Reading a minibinder interface, one replacement at a time

The starting design is an 85-residue minibinder with three helices, two of which lie against the target, a COX assembly mitochondrial protein from Agaricomycetes. All structures and binding outcomes here come from computation, not from measurement.

Target sequence: MNALSRREEENLLKITKERATKECHDVVKAFADCVSGRTISVAWACRTQLHTMQDCMLQFTGPEPYERVRAEYLRLRSEQRAAKLKDSPPPTTSPTPLATKSH

Starting design: SDELYRRIESLYREIKELLKKGDLEPAERALETYEKLVERMKEEAEELPEEEREEREEMIEFLEGAGFAFQYRIDELEEERRAAQ

The predicted pose of the binder on its target:
Amino acid sequence: MNALSRREEENLLKITKERATKECHDVVKAFADCVSGRTISVAWACRTQLHTMQDCMLQFTGPEPYERVRAEYLRLRSEQRAAKLKDSPPPTTSPTPLATKSH
Amino acid sequence: SDELYRRIESLYREIKELLKKGDLEPAERALETYEKLVERMKEEAEELPEEEREEREEMIEFLEGAGFAFQYRIDELEEERRAAQ
Repeated sequence: MNALSRREEENLLKITKERATKECHDVVKAFADCVSGRTISVAWACRTQLHTMQDCMLQFTGPEPYERVRAEYLRLRSEQRAAKLKDSPPPTTSPTPLATKSH
Repeated sequence: SDELYRRIESLYREIKELLKKGDLEPAERALETYEKLVERMKEEAEELPEEEREEREEMIEFLEGAGFAFQYRIDELEEERRAAQ
């Protein structure tokens, strides 16, 4: 009950990466531009851009930020299930899946 | 392992060329293969002695980052194509 399904976890990871990419757009673009302009043999020249991008993305995808997202999702799912029990038909109905954005 | 790196290097070049041409669907297919090979390199690195593992992991870190950048570029170009239609 307090565990995420595999699909729920995949969705949270996807949403987290999409948010990180939007929030870190400038440094992601800077790294992508560096890679586009170079062969793989000189790619170490892009290491500063790589680390800058990774540092920014970790603000949204790291264990601590992810745990906050996971905890909030579990809280919302629990509230949604409780509300549904008050108004739901007989208990043979399946529990509600992931709350909002499926896609 | 050295063969994996050479295959990855070849795909890296191919993806860059395809993106320059705007051939996004072939670029995405090449990127899928690229990602599979990088994952295989990660698996092989787990079997290396600790002394060799750090350098290999740094290379893998870059290759994963480059894969992400290629996907970002594909997505950006797909958006531009749809907006121009």

The binder's helix 3 runs along a largely nonpolar patch on the target's helices. Binder F62 sits among target F31, V35, A43 and L50, while binder F68 meets target T21, V28, M53 and M57. Binder A69 faces target F31 and A32, and binder Y72 lies over the target's stretch from T21 to A32. From helix 1, binder Y12 and K16 reach the target's V35 and the loop running from S36 to T39, and binder E9 touches target I40.

Each trial makes one replacement in the binder and is compared with the reference, meaning the best design so far. To begin with, that is the starting design.

1. What does G65D do in the middle of helix 3? Result: predicted affinity falls sharply, and G65 stays. The glycine only grazes target F31 and L50. Aspartate presses against both, reaches target M53 and hydrogen-bonds to target Q54, while binder Y12 and F70 lose contact with target V35. The likely problem is a charged group forced into a tight, greasy space, where a hydrogen bond cannot repay the cost of shedding water.

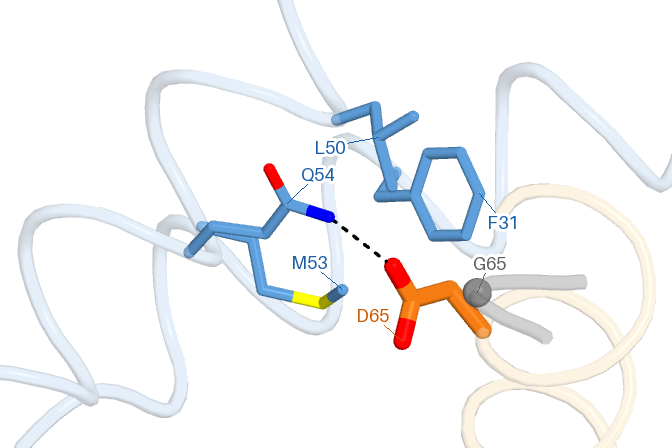
G65D beside target F31, L50, M53 and Q54, with the old side chain in gray, the new one in orange and target residues in blue. These views use one predicted model apiece and draw its polar contacts as dashes; the text counts only contacts that most of the models share.

2. How does Y72F, further along helix 3, fare? Result: the design is predicted to bind better and becomes the reference. Removing the hydroxyl gives up a hydrogen bond to target H25, and contact with target A32 lapses, but the ring still lies against target T21, H25, V28 and K29. Binder E76 gains a salt bridge to target K29, although binder R73 also approaches that like charge. A plausible reading is that this surface suits a plain aromatic ring, with no hydroxyl to accommodate.

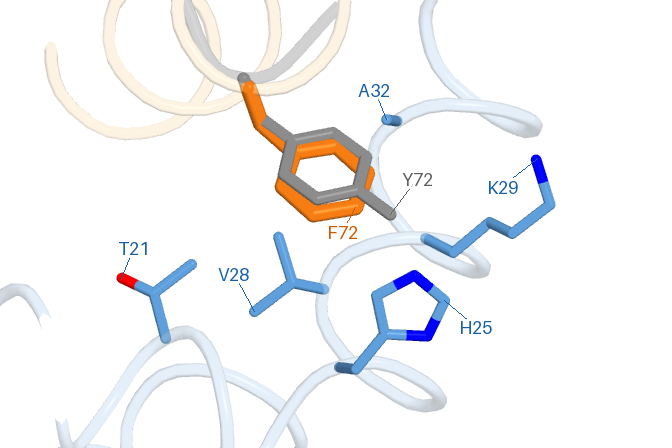
Y72F with target T21, H25, V28, K29 and A32.

3. What about K16R on helix 1? Result: predicted affinity is about the same, so K16 stays. In the reference, lysine hydrogen-bonds to the backbone of target V35 and R38 and touches target S36. Arginine bonds to the backbone of S36 and R38 and leans on R38. Both are long, positive hydrogen-bond donors, which probably lets either serve the loop's carbonyl oxygens.

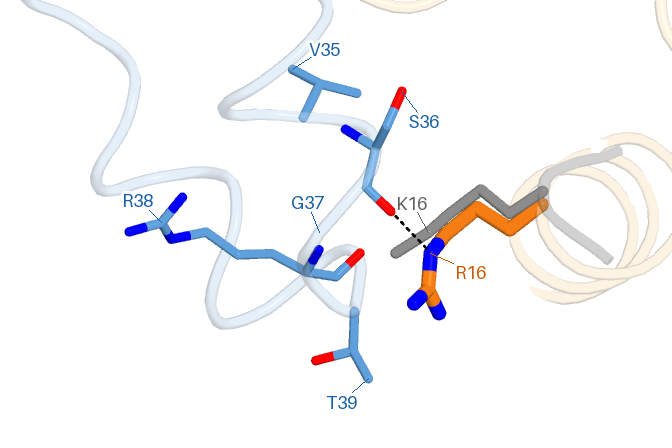
K16R with the target segment from V35 to T39.

4. What follows from E58A, early in helix 3? Result: there is no clear predicted gain or loss, and the reference stands. This glutamate forms a salt bridge with target R47 in the starting design, but in the reference it only brushes R47 and target W44. Alanine makes no consistent contact. The glutamate seems to have been contributing little.

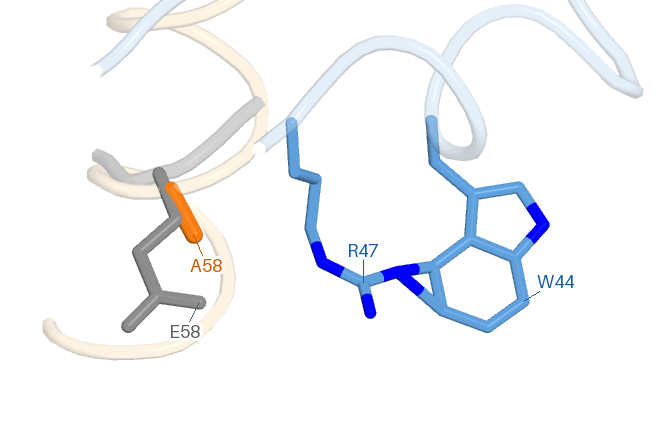
E58A near target W44 and R47.

5. What happens with F62L on helix 3? Result: the design is predicted to bind about as well, and F62 is kept. Leucine preserves the contacts with target F31, A43 and L50, trading target V35 for W44. Meanwhile, binder Y12 picks up hydrogen bonds to the backbone of target V35 and R38. This pocket appears to accept a sizeable hydrophobic side chain whether or not it is aromatic.

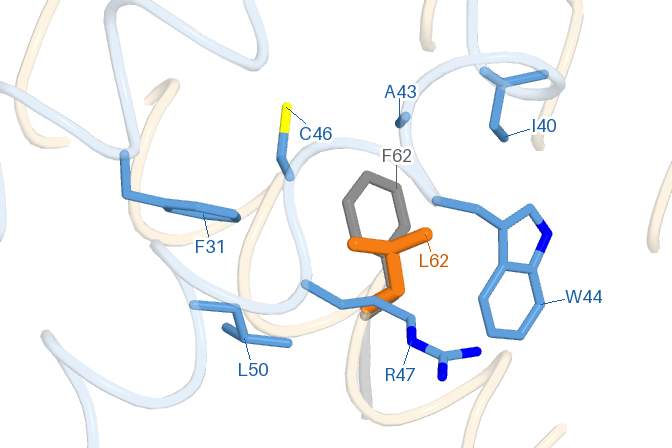
F62L among target F31, I40, A43, W44, R47 and L50.

6. How does E58I compare, back near the start of helix 3? Result: predicted affinity holds level, and the replacement is not kept. Where glutamate skims target W44 and R47, isoleucine finds no lasting partner. A hydrophobic side chain helps only if it has something to cover, and this one apparently sits too far out.

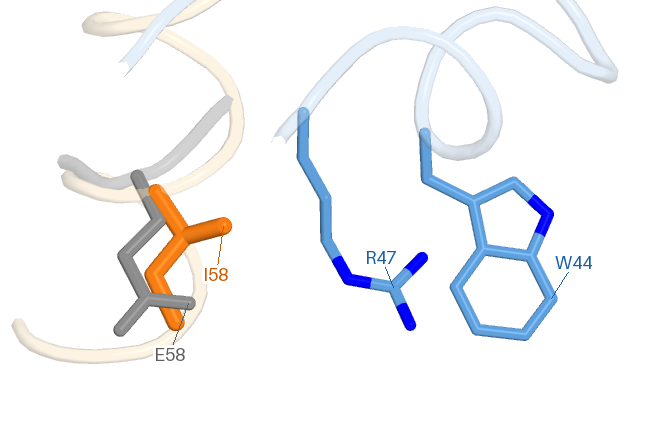
E58I near target W44 and R47.

7. What does Y12W bring to helix 1? Result: it is predicted to stabilize the complex, and the new reference carries both Y72F and Y12W. The tyrosine rests on target V35 and I40. Tryptophan keeps those contacts, extends to target T39 and A43, and hydrogen-bonds to the backbone of target R38. Its larger ring probably fills the space beside the loop more completely while offering an NH to the backbone. The neighbors adjust too: binder M59 meets target W44, binder F62 leaves target V35, and binder K16 shifts toward target G37 and R38, giving up its hydrogen bond to the R38 backbone.

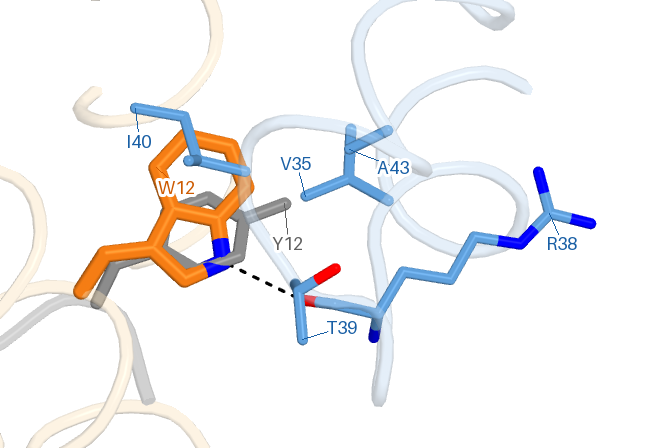
Y12W with target V35, R38, T39, I40 and A43.

8. What does K16R do now that tryptophan sits one helical turn away? Result: the predicted change is negligible, and K16 remains. Lysine and arginine both lie against target G37 and R38. The two have now proved interchangeable in the predictions with either tyrosine or tryptophan at binder position 12.

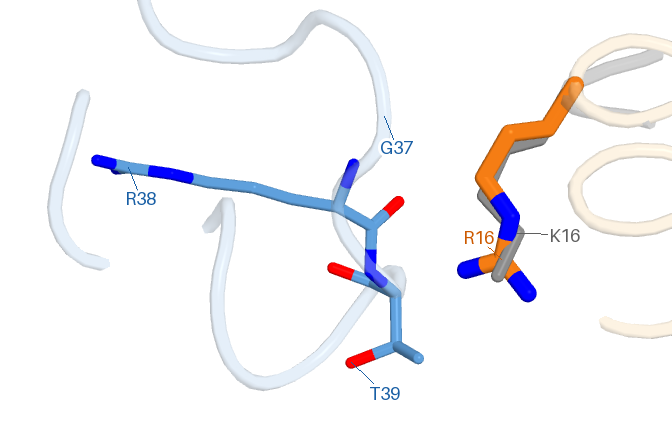
K16R beside target G37, R38 and T39.

9. What is the effect of R73L, late in helix 3? Result: the design is predicted to bind neither better nor worse, so the reference is unchanged. Arginine sits close to the positive charge of target K29. Leucine removes that pairing and touches target A32, while binder K16 regains its hydrogen bond to the backbone of target R38. This looks favorable on paper, but repulsion between flexible side chains at a wet rim may cost little to begin with.

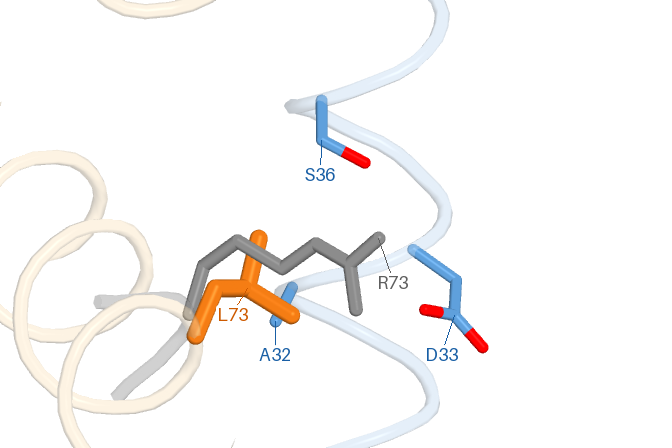
R73L with target A32, D33 and S36.

10. What about M41Y on helix 2? Result: predicted affinity barely moves, and M41 stays. Neither methionine nor tyrosine makes a regular contact with the target. Any effect would presumably have to travel through the binder's own fold, and none is evident.

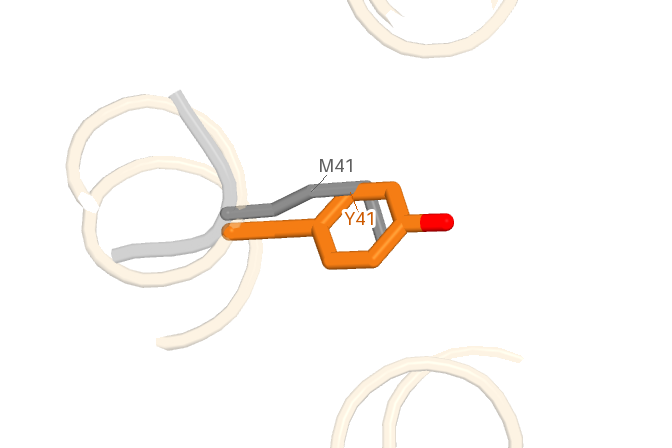
M41Y, with no target residue close enough to be drawn.

11. How does W12F play out on helix 1? Result: this is a predicted loss, and W12 is retained. Phenylalanine still touches target V35, T39 and I40, but it does not reach target A43 and has no donor for the backbone of target R38. Binder M59 also loses target W44. Tyrosine can donate a hydrogen bond and still trails tryptophan, so the advantage probably involves the size and shape of the indole ring as well as its NH.

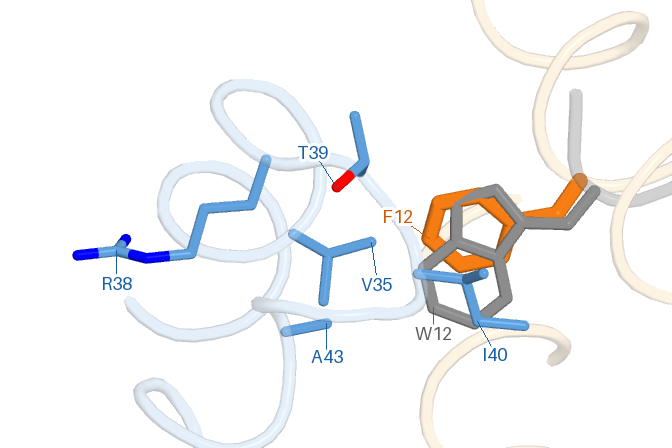
W12F with target V35, R38, T39, I40 and A43.

12. What comes of A69G on helix 3? Result: predicted binding is essentially unchanged, and A69 is kept. Alanine's methyl group nestles against target F31 and A32, whereas glycine makes only glancing contact with them and with target S36. Binder F62 also slips off target F31. The methyl group appears to be dispensable.

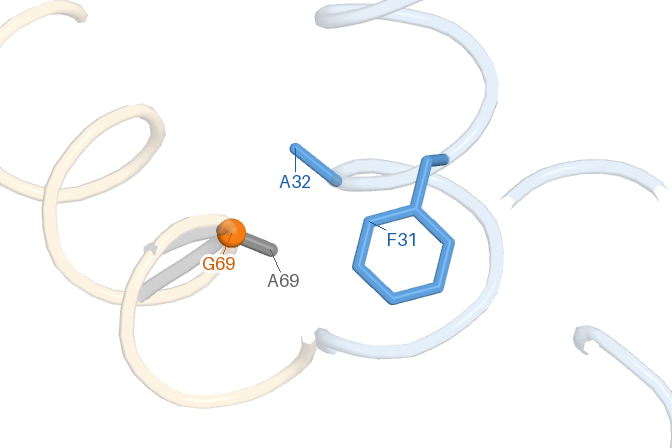
A69G facing target F31 and A32.

13. And A69H, at the same position? Result: the design is predicted to bind much worse, so alanine stays. Histidine keeps the contacts with target F31 and A32 and adds target V35, while binder K16 loses its contact with target R38. Since alanine and glycine both work here, the likeliest explanation is that a bulky, polar ring fits poorly where the helices pass so close. As with G65D, touching more of the target need not mean fitting it better.

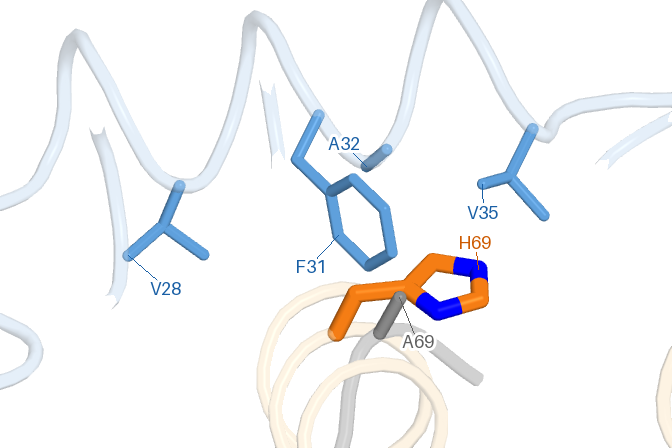
A69H with target V28, F31, A32 and V35.

14. What does L48A do in the loop between helices 2 and 3? Result: no appreciable change is predicted, and the reference stands. Neither leucine nor alanine engages the target. Binder F62 loses its contact with target F31, but that shift has no evident effect on the outcome.

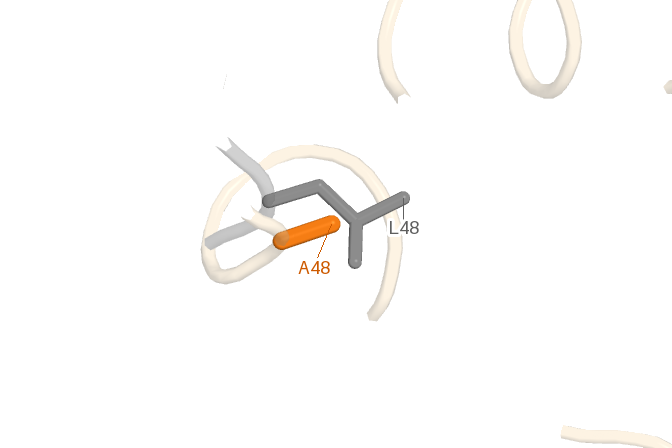
L48A, with no target residue near enough to appear.

15. What about the charge reversal E58K on helix 3? Result: predicted affinity stays where it was, and E58 remains. Glutamate and lysine each only skim target W44, and binder E61 loses its hydrogen bond to target Q54. With acidic, basic, small and branched side chains all giving similar outcomes, position 58 seems to lie outside the working part of the interface.

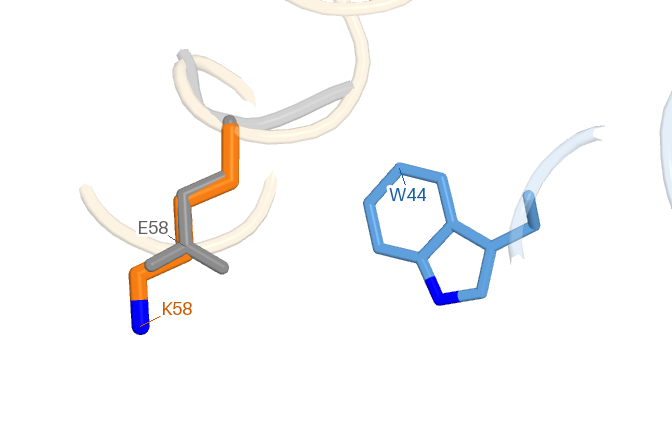
E58K near target W44.

16. How does R73K fare on helix 3? Result: it is predicted neither to stabilize nor to destabilize the complex, and R73 stays. Like arginine, lysine lies near target K29, but it adds a salt bridge to target D33. Binder E76 also ends up near D33, an unfavorable meeting of negative charges. These effects may cancel, or, as R73L suggests, charges at this spot may simply count for little.

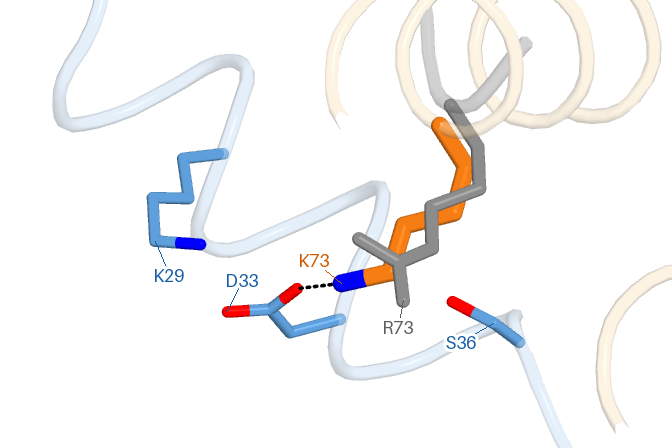
R73K with target K29, D33 and S36.

17. What happens with Y5M, near the start of helix 1? Result: the design is predicted to bind much as before, and Y5 is kept. Tyrosine rests against target I40, which methionine hardly reaches. Binder E9, W12 and L63 also surround I40, which may be why loosening this outer contact goes unnoticed.

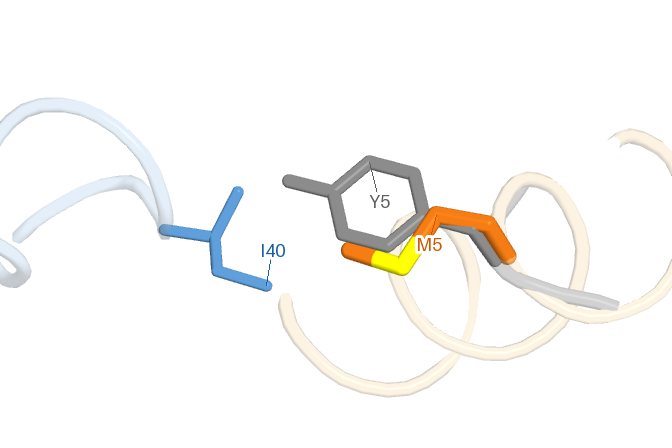
Y5M beside target I40.

18. What does E61W do on helix 3? Result: predicted affinity is about level, so E61 stays. Glutamate touches and hydrogen-bonds to target Q54. Tryptophan also bonds to Q54 and spreads across target R47, L50 and H51, while binder F62 loses contact with target F31. There is evidently room for a large ring, but the contacts do not explain why the extra coverage brings no predicted gain.

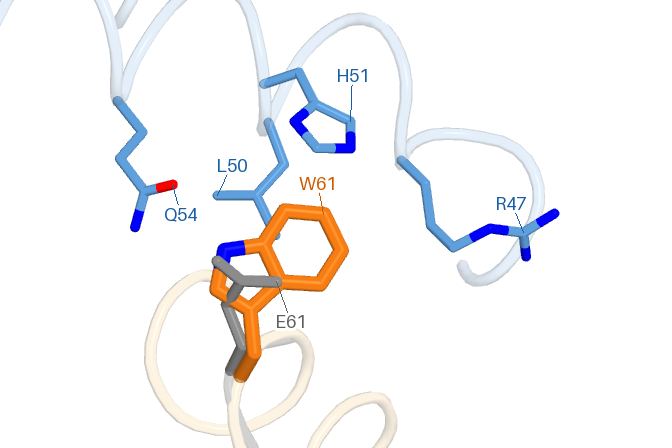
E61W with target R47, L50, H51 and Q54.

19. What is the effect of R13D on helix 1? Result: predicted binding hardly differs, and R13 is retained. Arginine has no consistent target partner, and aspartate comes only into faint contact with target T39. Although it is next to W12 in the sequence, this side chain seems too peripheral for its charge to matter.

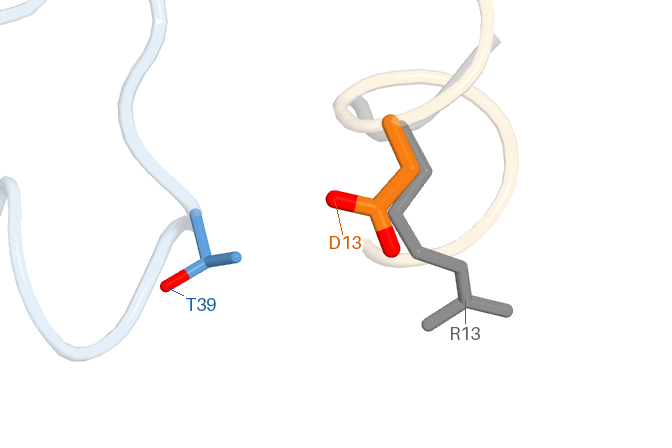
R13D near target T39.

The best design overall is the one from trial 7, carrying Y72F and Y12W. It is predicted to bind better than the starting design, and its interface is modelled with confidence.

Final design: SDELYRRIESLWREIKELLKKGDLEPAERALETYEKLVERMKEEAEELPEEEREEREEMIEFLEGAGFAFQFRIDELEEERRAAQ

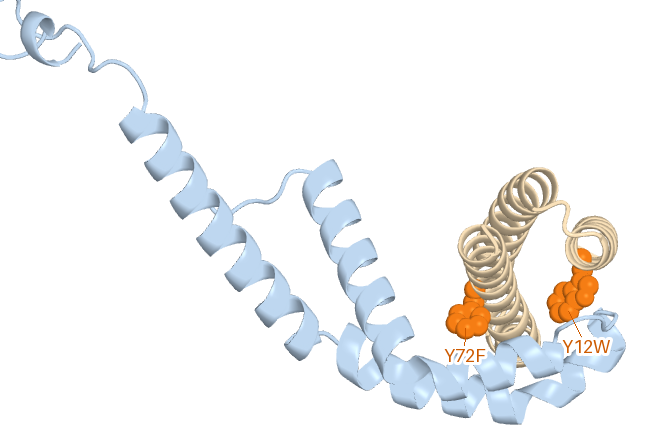
The whole final complex, with the target in pale blue, the binder in pale orange and the side chains that differ from the start as orange spheres.

So what does this target want from a binder? The predictions favor well-fitted aromatic rings toward both ends of the site. At binder position 12, tryptophan is preferred to tyrosine or phenylalanine, covering target V35, T39, I40 and A43 and bonding to the backbone of target R38. At binder position 72, phenylalanine is preferred to tyrosine against target T21, H25, V28 and K29.

Between them, helix 3 supplies a hydrophobic face. Binder position 62 takes phenylalanine or leucine against target F31, A43 and L50. Binder M59, L63, F68 and F70 also make nonpolar contacts, though no trial tests them. Where that helix passes over target F31, the predictions favor very small residues: glycine at binder position 65, and alanine or glycine at 69. Charge or bulk is the thing to avoid there, since aspartate at 65 and histidine at 69 give the largest predicted losses.

The rim is more forgiving. Binder position 16 takes lysine or arginine beside the target's loop, and the replacements tried at binder positions 5, 13, 58, 61 and 73 leave predicted affinity about the same, as do those at 41 and 48, away from the interface. The predictions favor a close fit over the target's nonpolar patch and loop, and show little reward for adjusting the charges around them.